# Recognizing a mixed nonpolar and acidic surface with a nanobody

A surface that mixes aromatic and aliphatic side chains with carboxylates makes conflicting demands. Its nonpolar groups reward a partner that covers them closely, while its acids are costly to remove from water unless they receive polar partners in exchange. The antibiotic biosynthesis monooxygenase of Tritonibacter multivorans presents such a site, assembled from helices, strands and loops. The binder here is a nanobody (VHH) of 121 residues.

Target sequence: MPQVVEVTVRPQLEHYGDVVAHIADMIEETKVFPGCLGASMTRDIGSYQIFVTHNWDSIAALDHYLETRASSGDFDFFSRWLMDEPSFKTFAQDDLQDSAEACALTTRVKKGG

Starting nanobody: QVQLVESGGGLVQAGGSLRLSCAASGFIYAVWRMEWYRQAPGKEREGVASILSGGHGTRYADSVKGRFTISRDNAKNTVYLQMNSLKPEDTAVYYCNVYALQPSARMEDYWGQGTQVTVSA

Predicted structure:
Amino acid sequence: MPQVVEVTVRPQLEHYGDVVAHIADMIEETKVFPGCLGASMTRDIGSYQIFVTHNWDSIAALDHYLETRASSGDFDFFSRWLMDEPSFKTFAQDDLQDSAEACALTTRVKKGG
Amino acid sequence: QVQLVESGGGLVQAGGSLRLSCAASGFIYAVWRMEWYRQAPGKEREGVASILSGGHGTRYADSVKGRFTISRDNAKNTVYLQMNSLKPEDTAVYYCNVYALQPSARMEDYWGQGTQVTVSA
């Protein structure tokens, strides 16, 4: 089942350029990763928020990609430039044509324990 | 899935120190935010301290500033709370909470079972 991943990134202002450049490099790597159907970055000029979308042909392809990023330390490395944690949302196949609009619906829900 | 185990609680006299640990295990790709909460009998759970993945962005409740220090070891997915100059009002069950990236890009908060800290006068 194809998957869409929406990531919301909030850089520290003094690191905005570093984050944009790093995400651009990551997107080029993501595009050629097995099972990737596409990846792109959209930026909110007014708020300096960055929205990353990538599409996968299967959950297995997505998980292999995430495992590769995690094992290389990319998530820990990237985090040093952020104001806050990234928000990740995953959507099933029927949302592919609305992936840009799904980015506006991405929210982080804090669960009480 | 993700499991959190707190340790390091116990009984201590006022003015003493304790160090709490919370280790996250399971299928975890990244742990972004790690936090400590506490709940005294009959009270609402309250935030105590938080720290982001890069080791920055530390925040503390006013009641513990200058006495408690949060830190983390990302290689072990473990967060620590060094508690110094303990007071009887610090008596509570302490819980860790982590916000983690998991398979299928799931992001959720996870809670530990809690560890008791008791500070005697």

Every structure and binding outcome below is computed, and none has been measured. Residues are numbered sequentially along each chain, without an antibody numbering scheme. All substitutions are in the binder, and each variant is built on and compared with the incumbent, the best design up to that point.

## Around the target's Ser79 and Phe75

The first variant is Ser53Gln, in CDR2, where the serine forms a hydrogen bond with the target's Ser79. Its predicted binding is probably indistinguishable from that of the starting design, which remains the incumbent.

The glutamine lies against the target's Phe75, Asp76 and Ser79, with a hydrogen bond to Asp76 and a backbone-mediated one to Ser79. The binder's Trp32 also reaches the target's Phe88. The added contact may only just repay the cost of ordering and desolvating a flexible amide.

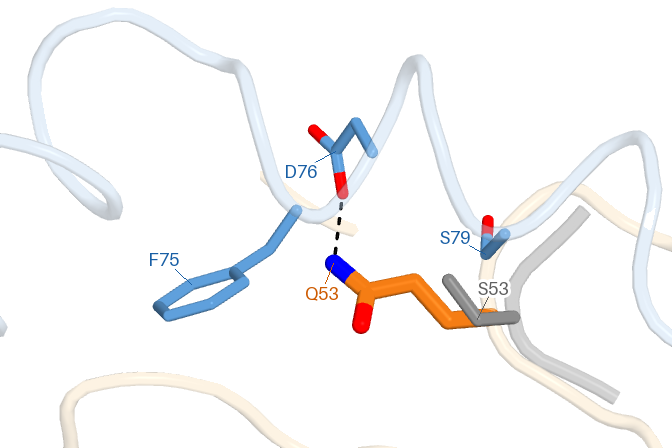
Ser53Gln beside the target's Phe75, Asp76 and Ser79, with the old side chain in gray, the new one in orange and target residues in blue. Throughout, dashed lines are the polar contacts of just the one model drawn; the discussion ignores those that don't recur across predictions.

Leu101Tyr changes a CDR3 leucine that rests against the target's Phe75 and Phe88. The effect on predicted binding is a sharp reduction, and the substitution is dropped.

The variant cannot be placed reliably on the target, so there are no new contacts to read. A plausible inference is that leucine's branched shape fits the two rings, whereas tyrosine is longer and flatter and brings a hydroxyl into nonpolar surroundings.

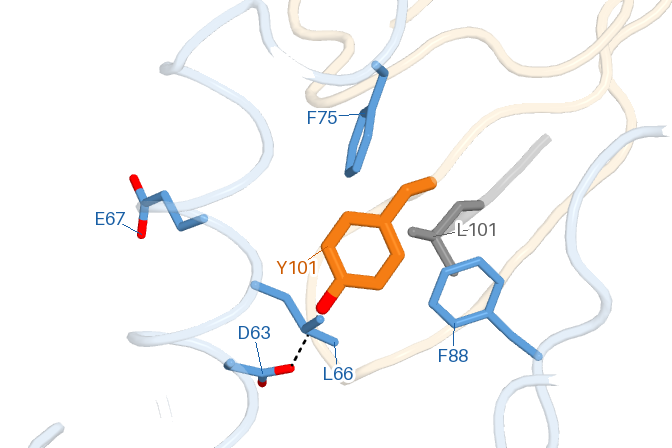
Leu101Tyr with the target's Leu66, Phe75 and Phe88.

## The CDR1 contacts and the flanking loops

In Tyr29Phe/Asp109Gly, the CDR1 tyrosine being replaced lies along the target's helical Leu66, Glu67 and Ala70, while Asp109 in CDR3 has no persistent target contact. The modelled result is a large loss of binding relative to the incumbent.

No dependable binding geometry emerges. Removing the tyrosine hydroxyl could matter, but so could loosening CDR3 with a glycine, and this pair cannot separate the two.

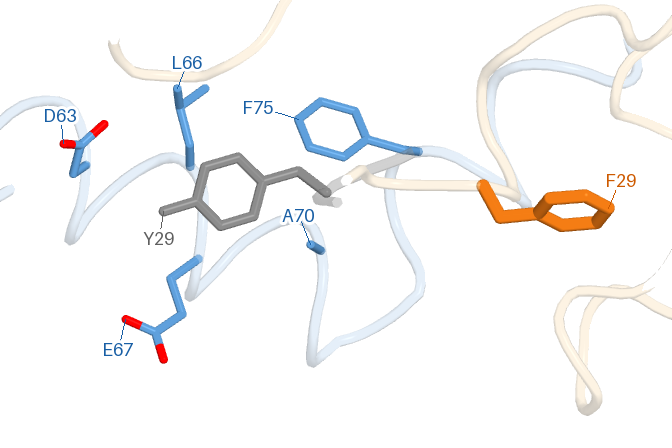
Tyr29Phe, overlaid on the earlier design's pose, near the target's Asp63, Leu66, Glu67 and Ala70.

Leu52Phe/Leu101Tyr alters a CDR2 leucine that grazes the target's Met83, Asp84 and Glu85, together with the leucine that meets the target's Phe75 and Phe88. The computed verdict is that the pair strongly destabilizes binding.

The placement of the nanobody is again uncertain. Leu101Tyr has this effect on its own, so the result shows only that phenylalanine at position 52 does not rescue it.

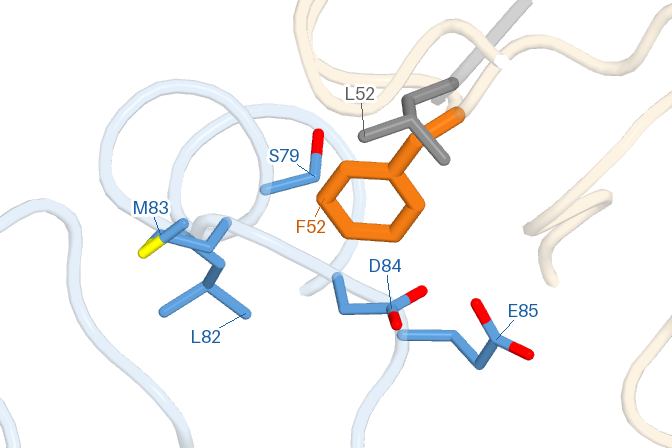
Leu52Phe beside the target's Met83, Asp84 and Glu85.

Tyr29Phe/Ser104Gly combines the change at the tyrosine covering the target's Leu66, Glu67 and Ala70 with one in CDR3, where Ser104 makes backbone hydrogen bonds with the target's Asp63 and Thr90. Weighed against the incumbent, its predicted binding is far worse.

The model settles on no trustworthy complex. Tyr29Phe is common to this variant and to Tyr29Phe/Asp109Gly, which casts suspicion on it, although each includes a glycine that could also be responsible.

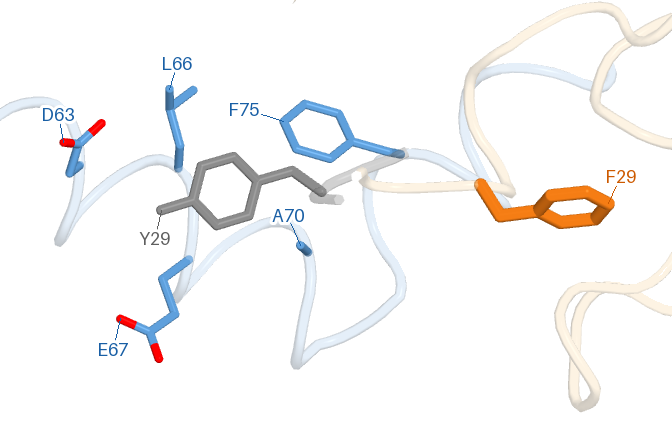
Tyr29Phe, superposed on the earlier design's pose, with the target's Asp63, Leu66, Glu67 and Ala70.

Tyr29Phe/Ala30Val changes the same tyrosine and its neighbor, an alanine in contact with the target's Phe75. This variant is expected to bind much more loosely than the incumbent, which is still the starting design.

Its orientation on the target is unresolved. The recurring loss with Tyr29Phe suggests that the hydroxyl has a role that ring contact alone cannot fill. Valine's own effect remains unknown.

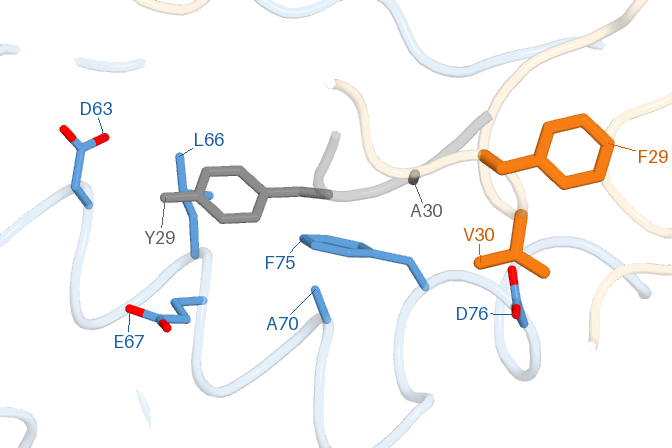
Tyr29Phe/Ala30Val, laid onto the earlier design's pose, near the target's Leu66, Glu67, Ala70 and Phe75.

## CDR3 between helix and strand

Ser104Gly, taken alone, removes the side chain of the residue whose backbone bonds to the target's Asp63 and Thr90. It improves predicted binding, and this variant becomes the incumbent.

The glycine keeps the backbone hydrogen bonds, and the binder's Trp32 gains contact with the target's Phe88. Glycine permits a wider range of backbone angles and may let the loop sit with less strain. The result also points to Tyr29Phe as the likely source of the loss when the two were combined.

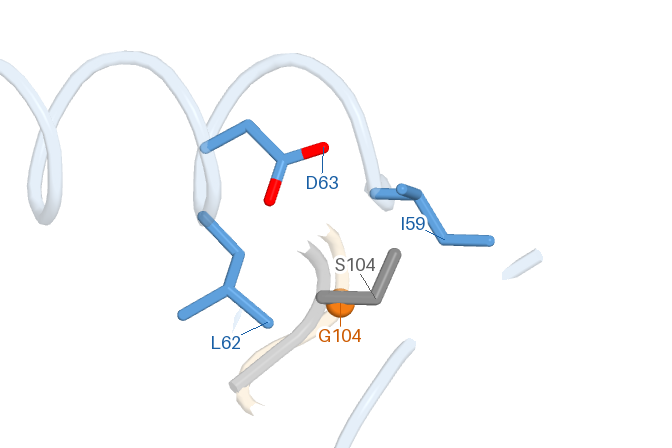
Ser104Gly beside the target's Ile59, Leu62 and Asp63.

Leu101Gly removes the side chain that meets the target's Phe75 and Phe88. The prediction is a severe loss relative to the incumbent, which keeps its leucine.

No convincing docked arrangement remains. Glycine would leave the rings without their nonpolar partner. Since tyrosine also fares badly here, the position appears to require a hydrophobic group of about leucine's size and shape.

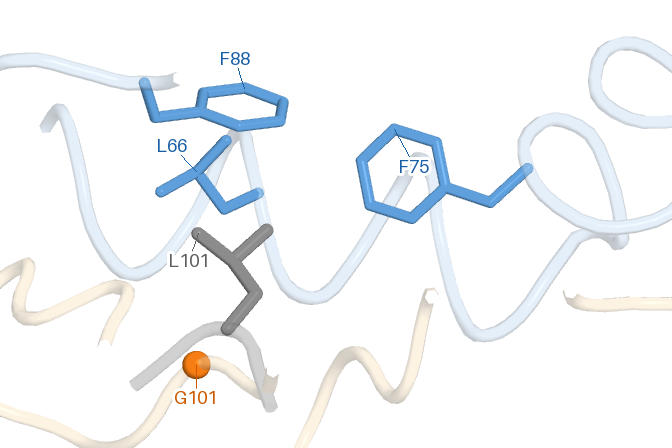
Leu101Gly with the target's Leu66, Phe75 and Phe88.

Leu52Asn/Leu101Glu replaces two leucines with polar residues. In the incumbent, Leu52 rests on the target's Asp84, and Leu101 on its Phe75 and Phe88. The change is computed to be strongly destabilizing for binding and is set aside.

The complex is too uncertain to yield contacts. A carboxylate against two phenyl rings would lose its hydration with little in return, which fits the other results at position 101. The asparagine's share cannot be determined.

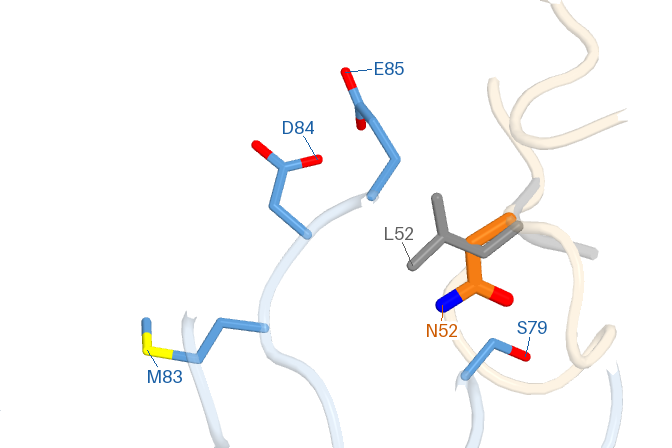
Leu52Asn, overlaid on the earlier design's pose, beside the target's Met83, Asp84 and Glu85.

## CDR1 and CDR2 along the helical face

Ser53Ala deletes the hydroxyl that bonds to the target's Ser79. Its modelled binding is judged about equivalent, and the incumbent stands.

The alanine only brushes that target serine. The lost hydrogen bond seems to be worth little, perhaps because water serves equally well as a partner. A side chain can thus be lengthened or trimmed here with little predicted effect.

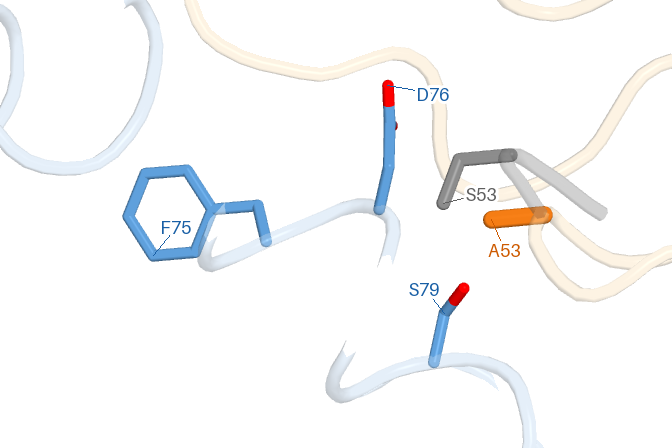
Ser53Ala near the target's Phe75, Asp76 and Ser79.

Tyr29Asp/Ala30Asn puts polar side chains where tyrosine covers the target's Leu66, Glu67 and Ala70 and alanine touches its Phe75. Binding is predicted to be far looser than the incumbent's.

The variant finds no well-defined position on the target. Aspartate would remove the ring and place negative charge near the target's Asp63 and Glu67, while asparagine would offer an amide to a nonpolar surface. Either could contribute.

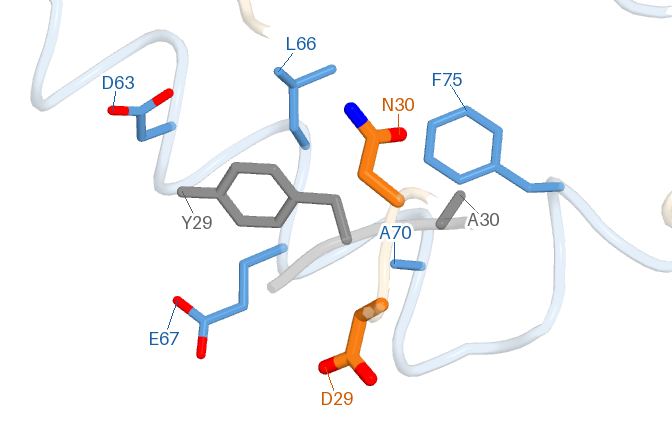
Tyr29Asp/Ala30Asn, superposed on the earlier design's pose, with the target's Asp63, Leu66, Glu67 and Phe75.

Tyr29Ile/Tyr99Phe replaces the CDR1 tyrosine on the target's Leu66, Glu67 and Ala70 and a CDR3 tyrosine that lies against the target's Glu85. The effect on computed binding is a steep decline, so both tyrosines stay.

Here too the bound geometry is in doubt. The blame cannot be apportioned, but phenylalanine, aspartate and isoleucine at position 29 have all accompanied large predicted losses. This is consistent with a need for both the ring and its hydroxyl.

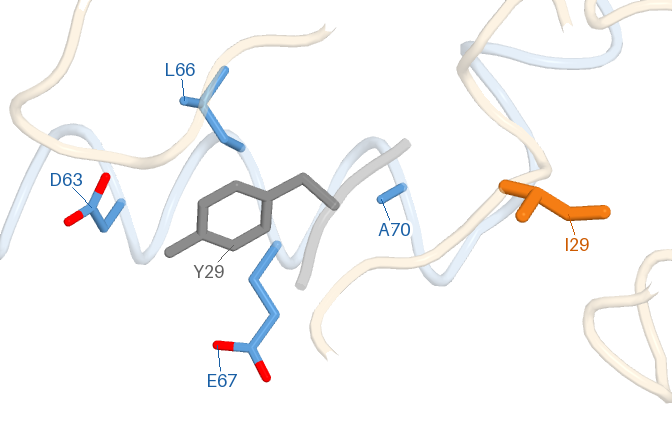
Tyr29Ile, laid onto the earlier design's pose, near the target's Asp63, Leu66, Glu67 and Ala70.

Ala30Phe/Ser53Asn enlarges the alanine that touches the target's Phe75 and the serine that bonds to its Ser79. The modelled result is a gain in binding, and the variant becomes the incumbent, retaining Gly104.

Phe30 spreads across the target's Phe75, Asp76 and Ser79, and Asn53 maintains a hydrogen bond to Ser79. The binder's Trp32 loses contact with the target's Phe88, and its Gly54 loses a backbone hydrogen bond to the target's Ser79. Broader coverage by the new ring is a plausible source of the gain, though this pair does not isolate it.

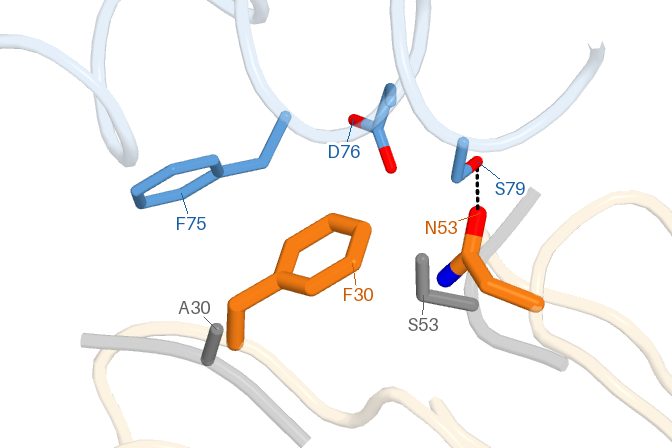
Ala30Phe/Ser53Asn against the target's Phe75, Asp76 and Ser79.

Asn53Ala removes the new amide and its hydrogen bond to the target's Ser79. The predicted verdict is neutral for binding, so the incumbent keeps Asn53.

Alanine makes only glancing contact with that serine. Because the advantage survives without the amide, Phe30 is the more likely cause of the preceding gain.

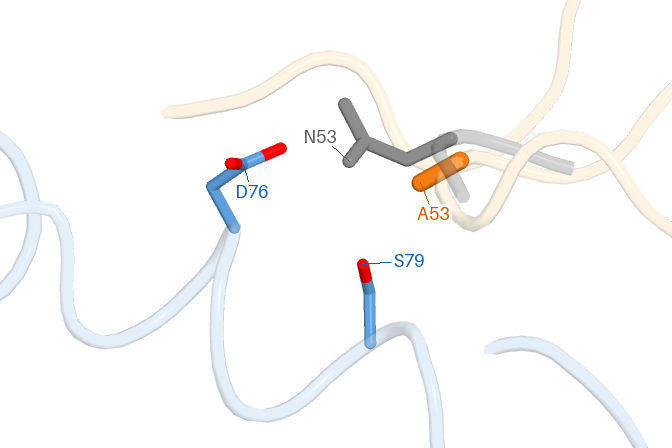
Asn53Ala beside the target's Asp76 and Ser79.

## The target's Asp63 and Phe75

Asn53Ala/Pro103Arg pairs the removal of that same hydrogen bond with replacement of a CDR3 proline that lightly contacts the target's Asp63. Its predicted binding is judged better than the incumbent's, and both substitutions are carried forward.

Ala53 again just grazes the target's Ser79, while Arg103 lies against the target's Asp63. The binder's Tyr29 gains a hydrogen bond to Asp63 and contact with the target's Ala70, and its Arg33 gives up a salt bridge to the target's Asp84. Since Asn53Ala alone is neutral, Pro103Arg probably supplies the benefit. Arg103 forms no modelled salt bridge, so general attraction to the acidic helix or release of proline's backbone constraint may be the explanation.

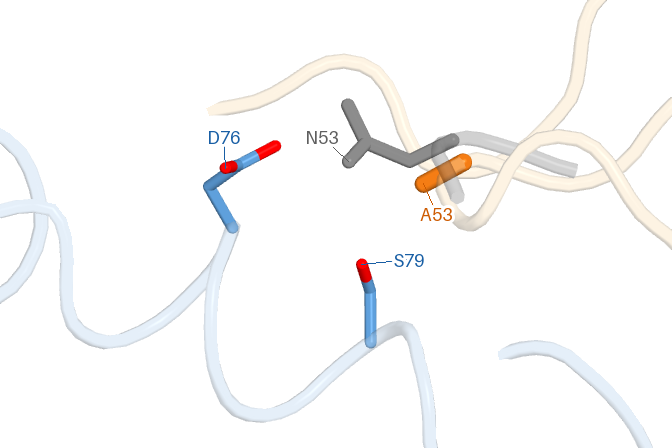
Asn53Ala, one substitution of the pair, near the target's Asp76 and Ser79.

Phe30Ala restores the original residue in place of the ring that covers the target's Phe75, Asp76 and Ser79. Binding is expected to be looser than the incumbent's, and Phe30 is retained.

Alanine reaches only the target's Phe75. The binder's Tyr29 and framework Asn74 lose hydrogen bonds to the target's Asp63 and Asp76, respectively, and its Trp32 leaves the target's Leu82. New interactions, from the binder's Trp32, Arg33 and Ala105 to the target's Phe88, Asp84 and Thr90 in turn, do not compensate. This isolated reversal supports a contribution from Phe30, probably through both surface coverage and the positioning of nearby residues.

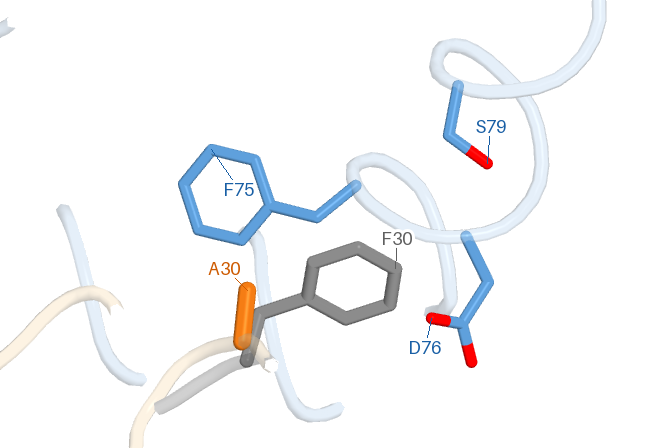
Phe30Ala with the target's Phe75, Asp76 and Ser79.

## The assembled interface

The best design overall is Ala30Phe/Ser53Ala/Pro103Arg/Ser104Gly. It is predicted to bind far better than the starting nanobody, and its interface is modelled with confidence.

Final nanobody: QVQLVESGGGLVQAGGSLRLSCAASGFIYFVWRMEWYRQAPGKEREGVASILAGGHGTRYADSVKGRFTISRDNAKNTVYLQMNSLKPEDTAVYYCNVYALQRGARMEDYWGQGTQVTVSA

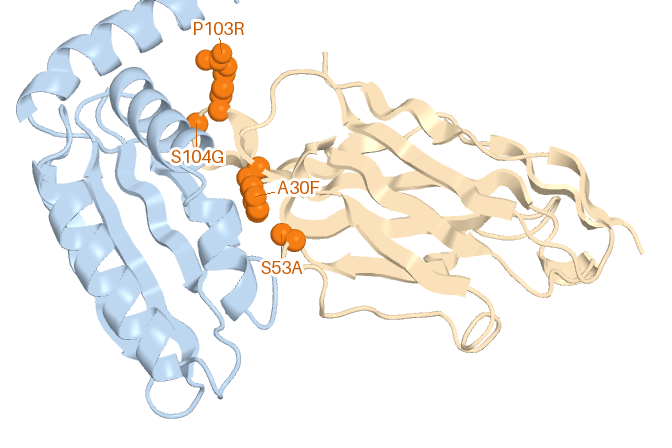
The whole final complex, with the target in pale blue, the binder in pale orange and side chains that differ from the start as orange spheres.

The predictions favor a binder that covers the target's nonpolar center with well-fitted side chains: leucine at position 101 against Phe75 and Phe88, and phenylalanine at 30 across Phe75, Asp76 and Ser79. They favor tyrosine at 29, its ring along the target's Leu66, Glu67 and Ala70 and its hydroxyl available to Asp63. Beside that aspartate, they prefer arginine at binder position 103 and glycine at 104, where the backbone does the hydrogen bonding.

The binder's Trp32, Arg33, His56 and Met107 also carry modelled contacts, including a salt bridge from Arg33 to the target's Glu85, but their importance is untested. Position 53 accepts serine, alanine, asparagine or glutamine, and polar bonds there bring no evident predicted benefit. The changes the predictions argue against are replacing Tyr29, shrinking Phe30 to alanine, and exchanging Leu101 for a bulkier aromatic, a glycine or, probably, an acid.